# Side-chain replacements in a minibinder for a bacterial N-acetyltransferase domain

The starting design is a 64-residue minibinder that meets its target, a bacterial N-acetyltransferase domain-containing protein, through three helices and a loop. All structures and outcomes here are computed, and none has been measured.

Target: MVSIIQMKLEDSYRIHDIDRSETIDLIYKCKNGVLEEITAGHECPNWKEDDYYEIISRYEYELKNGGTAFGAYNGDKLVGFGVLAHKFRGKENNQLQIDLMYVTREYRRQGIGSQILDALSKVAIQKGAKYLYISSTETNSAVKFYSSYGSTITSEIDEELFEKEPYDIHMIKKL

Starting design: NEIERMIKILKKELRRIQKRAAERSGGEVPPVAYEINEYMTPEERKIARILRIMIKELKRLLYQ

The two are predicted to dock like this:
């Protein structure tokens, strides 16, 4: 039985429980607001120590600055987590970013990601956000997940996020 | 292999740029934060963007 629990700054070490590895069959490229499918066939391996360090550093930065995290737990094991960033974005300053979103490999496609997003969405609404901003990795699994949650490709690209992640599929979801 | 070695070199260079930027922030913004670009020189921002793209493309090649 999986429980959705708000995570604290000191819970960052739990991120080591996550296996992000994934078989990738298909990716997307966004050109002029239209998605192009590109067949791929490779295994994306799990994070190495420097990758965990980067993810944990982003987690801690966000929580120190007012971001919010929720984790999915099976007993004392973290099986998924997500982070709502602290910075409001968009022309009307009414969008909050989903900065991190991961479900460990063995627990995928069980609705855990949606449960985490539901918890983060409630916090975003409480903070006055009207939209979630999502910079989705270009994989079929990620894009389908966010699309099924009600996200669509945004025409209002955040330049800061795009500069760092130009290959991501930038999406928005109305709260 | 050689692709892995190239990725490691590129990551090291990207980290150097990010660390210099983090120092300019007085330690307020970590190297991996999206806001780190604000503390880069214009030249550093261009180089960091290129390094990120090269690393991504090399990873795609490596994992085929």

The binder's loop at positions 30–34 lies along the target helix carrying E54, S57, R58 and Y61. Helix 1 forms salt bridges with target D50 and D51, helix 2 hydrogen-bonds to target Y61 and E163, and helix 3 reaches target E138, E163, K164 and Y167. Each mutant is made from, and compared with, the best design so far, called the reference.

## 1. V32T and A33P

Binder loop residue V32 rests against target E54, S57 and R58, with a backbone hydrogen bond to K164, while A33 touches target Y61. The modelled interface deteriorates sharply, and the mutant cannot be placed reliably. Threonine adds polarity and proline restricts the backbone, so either might unsettle the loop.

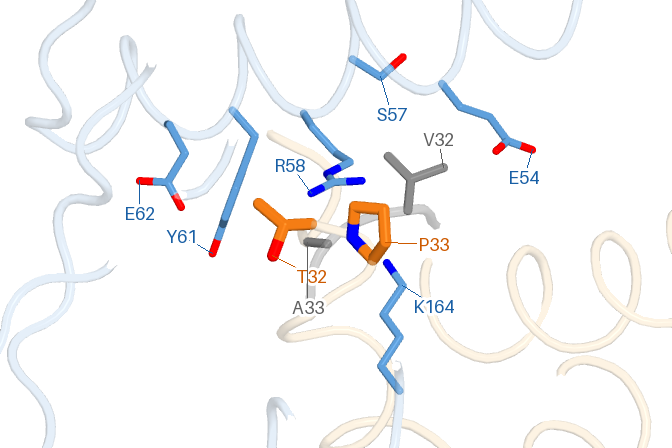
V32T and A33P overlaid on the reference pose near target R58, Y61 and K164, with old side chains gray, new ones orange and target residues blue. The close-ups each come from a single predicted structure, whose polar contacts are dashed; the text counts only contacts that most of the models share.

## 2. V32Q and K56R

Besides V32, this mutant replaces K56 in helix 3, which pairs with target E138 and lies against Y167. The pair is predicted to weaken binding. No dependable pose emerges, but since arginine keeps the charge, the polar glutamine is the likelier, though unproven, cause.

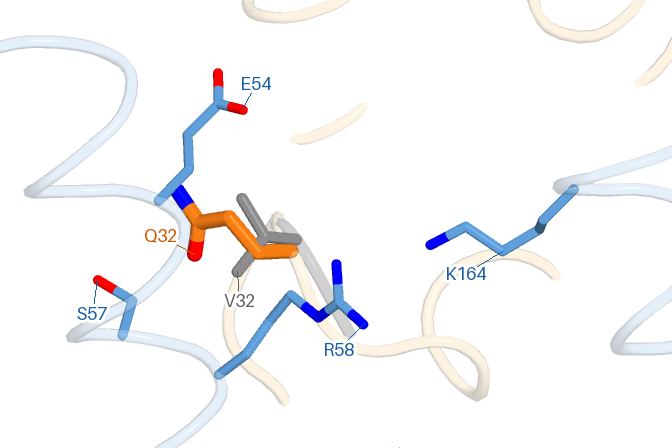
V32Q beside target E54, S57, R58 and K164.

## 3. E28D and I53M

Binder E28, in the loop, only grazes target Y61, and I53 in helix 3 brushes target P166 and Y167. The modelled interface is essentially unchanged. M53 settles against Y167, but binder E35 loses its hydrogen bond to Y61, so gains and losses may cancel.

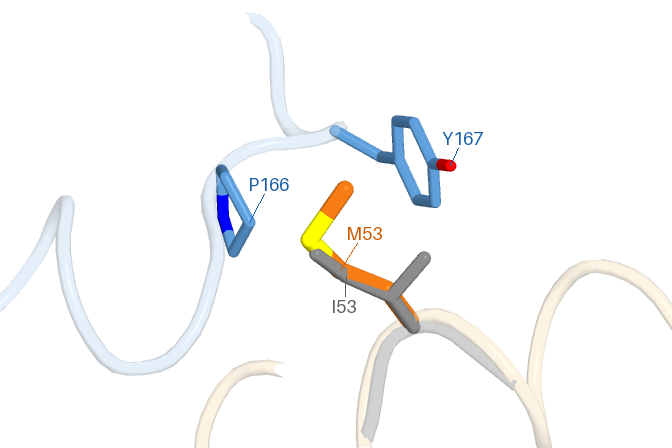
I53M near target P166 and Y167.

## 4. E28K and V32F

The replacements remove the peripheral acid E28 and the valine lying on target E54, S57 and R58. The modelled interface improves, and this mutant becomes the reference. F32 keeps the backbone bond to target K164 and contacts Y53, E54 and R58, while K28 stays marginal. The ring plausibly covers more of the target helix, although the new positive charge may also suit this acidic surface.

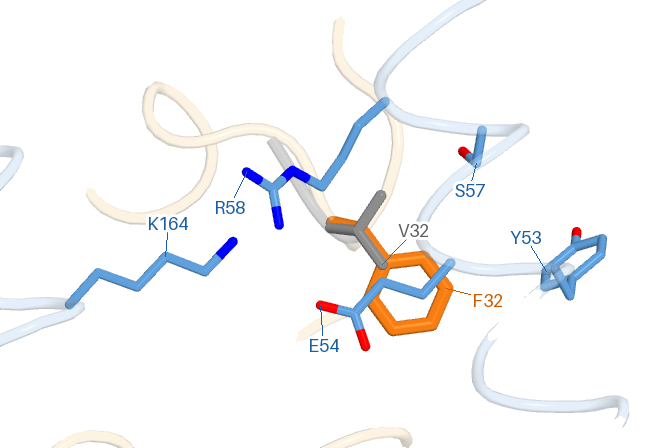
V32F among target Y53, E54, S57, R58 and K164.

## 5. R15K and E38K

R15 in helix 1 makes faint contact with target D50, and E38 in helix 2 sits near the like-charged target E160. Binding is predicted to weaken. K15 has no lasting contact, K38 lies near target K87, and binder F32 shifts from Y53 and E54 toward S57 and Y61. The charge reversal may simply trade one repulsion for another.

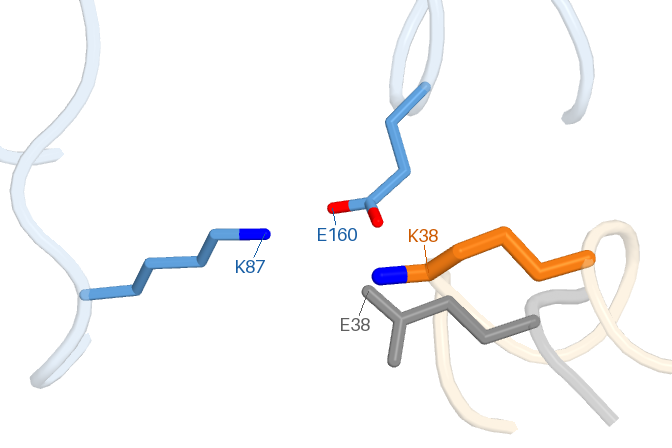
E38K with target K87 and E160.

## 6. Y34K and E35W

Binder Y34 hydrogen-bonds to target R58 and contacts E160, L161 and K164. E35, at the start of helix 2, leans on and hydrogen-bonds to target Y61, near E160. Replacing both is predicted to weaken binding greatly, leaving the pose uncertain. Lysine could be repelled by R58 and K164, and tryptophan may be too bulky.

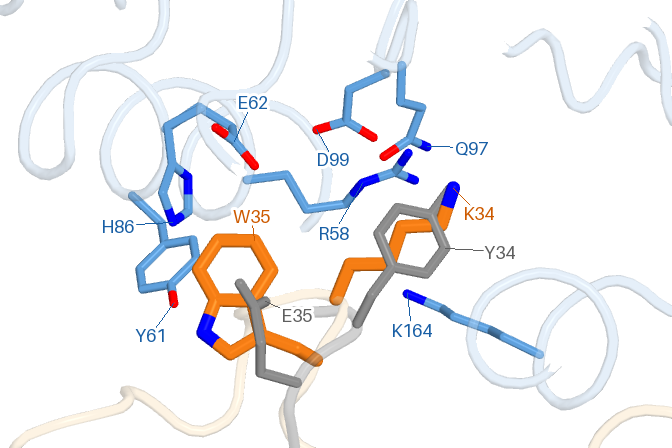
Y34K and E35W overlaid on the reference pose near target R58, Y61, Q97 and K164.

## 7. A33S and E57Q

A33 touches target Y61, while binder E57 in helix 3 both hydrogen-bonds to and rests against target Y167. The modelled interface deteriorates markedly. S33 still meets Y61 and Q57 keeps the hydrogen bond, but binder Q57 and R60 no longer lie against Y167. These modest changes do not fully explain so large a drop.

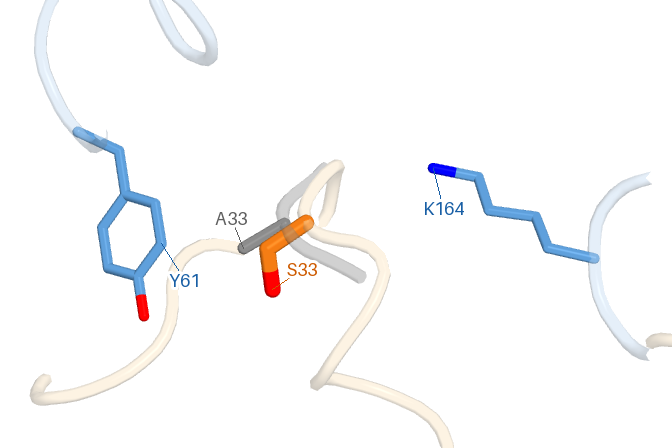
A33S near target Y61 and K164.

## 8. E35K

This replacement reverses the charge of E35, which bonds to target Y61 but sits close to the acidic E160. Predicted binding is much weaker. K35 hardly reaches either residue, suggesting that the bond to the tyrosine matters more than relief from repulsion.

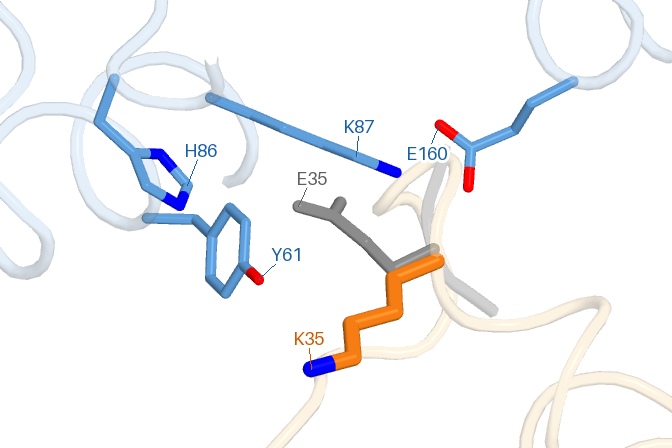
E35K amid target Y61, H86, K87 and E160.

## 9. E35L and E38K

Both of these helix 2 glutamates lie near target E160, and E35 also bonds to Y61. The modelled interface deteriorates severely, with no trustworthy pose. Leucine cannot supply that hydrogen bond, and K38 may again be poorly placed beside target K87.

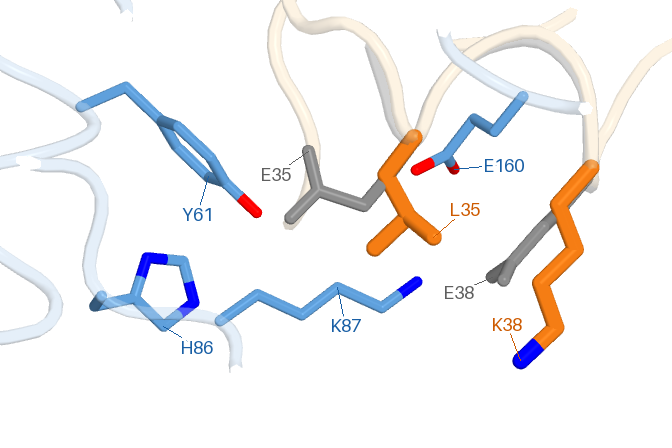
E35L and E38K near target Y61, H86, K87 and E160.

## 10. F32Y

A hydroxyl is added to the ring that lies on target Y53, E54 and R58. Predicted binding stays about level. Y32 keeps the same contacts, suggesting that the ring does the work. Elsewhere, binder Y63 moves from target P45 toward I24 and I27.

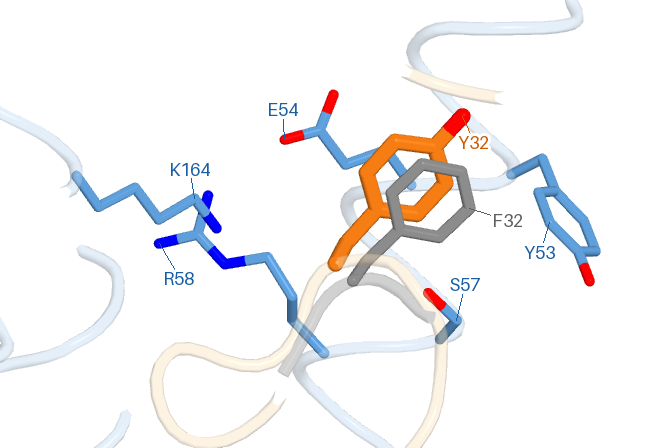
F32Y beside target Y53, E54, S57, R58 and K164.

## 11. E35S

Serine, short and neutral, replaces the glutamate bonded to target Y61. The change is predicted to weaken binding substantially, and the mutant has no well-defined placement. Polarity alone appears insufficient, perhaps because serine lacks the reach or the charge.

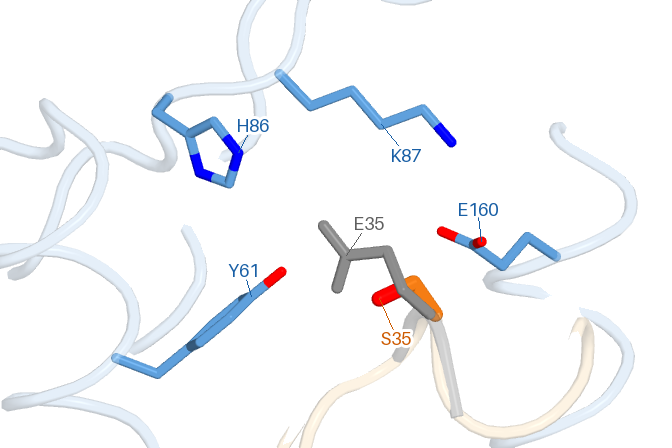
E35S with target Y61, H86, K87 and E160.

## 12. R45P

R45 in helix 3 forms a salt bridge with target E163. With proline there, the modelled interface deteriorates. P45 only skims E163, and binder N37 also loses its hydrogen bond to that residue. Losing this grip is the likely cause, though proline may also disturb the helix.

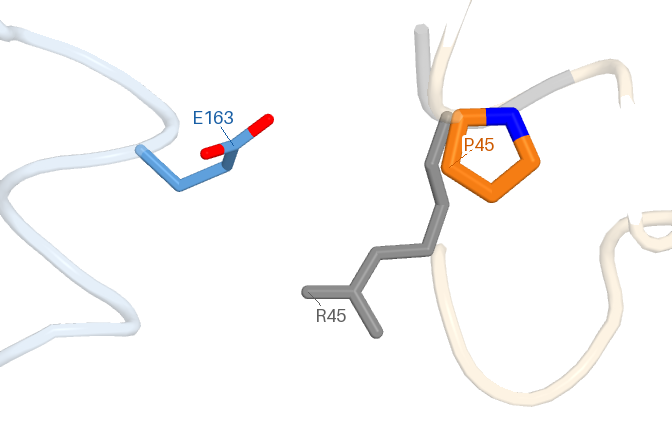
R45P next to target E163.

## 13. R15Q and E35D

This mutant neutralizes R15, at the fringe of target D50, and shortens the acid bonded to target Y61. The modelled interface holds roughly steady. Q15 makes no persistent contact, while D35 keeps the hydrogen bond and is no longer close to target E160. A carboxylate seems to be what position 35 needs, although Q15 could mask a cost.

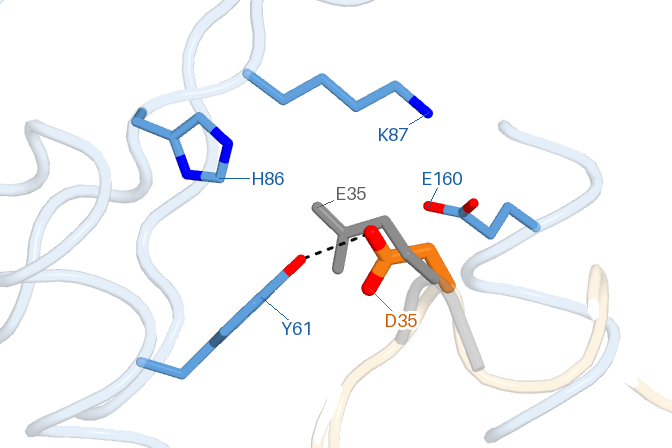
E35D among target Y61, H86, K87 and E160.

## 14. A33V and Y63S

A33 meets target Y61, and Y63, at the end of helix 3, lies against target H42 and P45. Together the replacements are predicted to weaken binding. V33 adds contact with R58, but S63 retains only H42, and binder R60 slips off target Y167. Either the missing ring or crowding in the loop could be responsible.

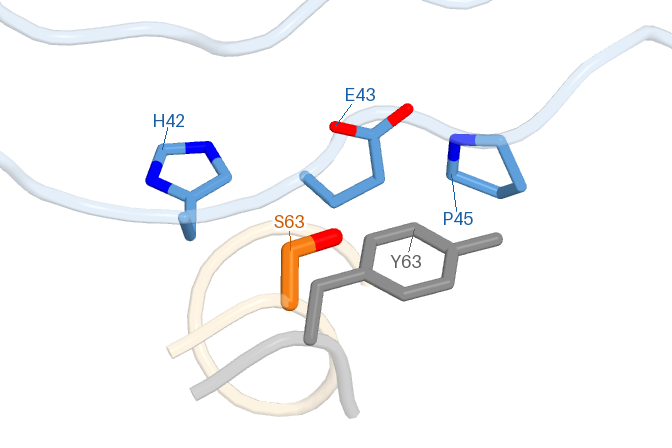
Y63S near target H42, E43 and P45.

## 15. R15I

Isoleucine replaces the helix 1 arginine that just reaches target D50. This is predicted to strengthen binding, and the mutant is the new reference. I15 has no stable target contact, yet binder Y34 now rests against target R58, and binder N37 against target E163. The effect is probably indirect, and the contacts do not reveal its origin.

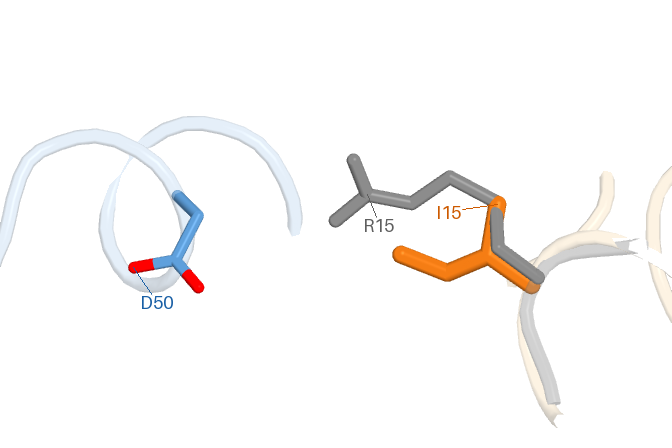
R15I with target D50.

## 16. P30D and Y34N

In the binder loop, P30 touches target Y61, while Y34 bonds to target R58 and lies among E160, L161 and K164. The modelled interface improves, and both replacements enter the reference. D30 hydrogen-bonds to target S57 and stays against Y61, while N34 bonds to Q97 and D99 and still touches L161. Binder A33 also gains a backbone bond to target K164. Small polar side chains seem to seat the loop better, though neither replacement is tested alone.

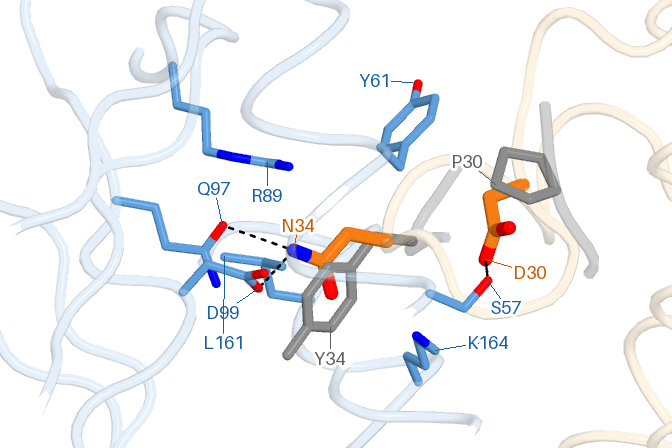
Y34N and P30D near target S57, Y61, Q97, D99 and L161.

## 17. R52Q

R52 in helix 3 lies against target K164. With glutamine, the modelled interface deteriorates steeply. Q52 scarcely reaches E163 or K164, and binder I53 and E57 lose their close fit against target P166 and Y167. The long arginine probably helps seat this helix, and its charge may suit the nearby acids.

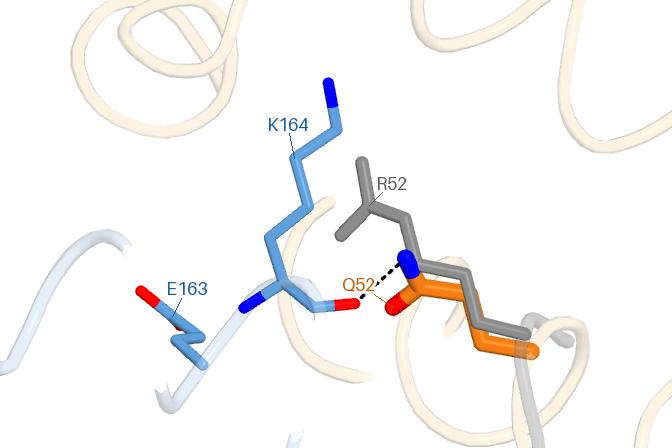
R52Q beside target E163 and K164.

## The final design

Mutant 16 is the best overall, carrying R15I, E28K, P30D, V32F and Y34N. Its interface is modelled with confidence, and it is predicted to bind far more strongly than the starting design.

Final design: NEIERMIKILKKELIRIQKRAAERSGGKVDPFANEINEYMTPEERKIARILRIMIKELKRLLYQ

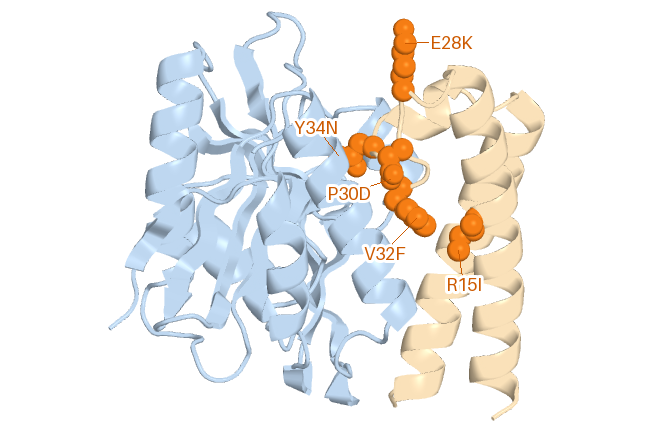
The final complex, with the target pale blue, the binder pale orange and side chains that differ from the start as orange spheres.

## What the target wants

The predictions favor a binder loop fitted closely to the target's Y53–Y61 helix, with an aromatic ring at 32, alanine at 33, and small hydrogen-bonding residues at 30 and 34 facing target S57, Q97 and D99. Binder position 35 appears to need an acid bonded to target Y61, despite the negative charges nearby.

In helix 3, they favor arginine at 45 for target E163 and at 52 for target K164. The best design also keeps binder K56, E57 and R60 around target E138 and Y167, Y63 against target H42 and P45, and K11 paired with target D50 and D51, though none is tested alone. At binder position 15, isoleucine is preferred to arginine.

The replacements to avoid are lysine or serine at 35, proline at 45 and glutamine at 52. Non-aromatic polar residues at 32, replacements at 33, bulky hydrophobic residues at 35 and lysine at 38 also look unfavorable, but that evidence comes only from double mutants.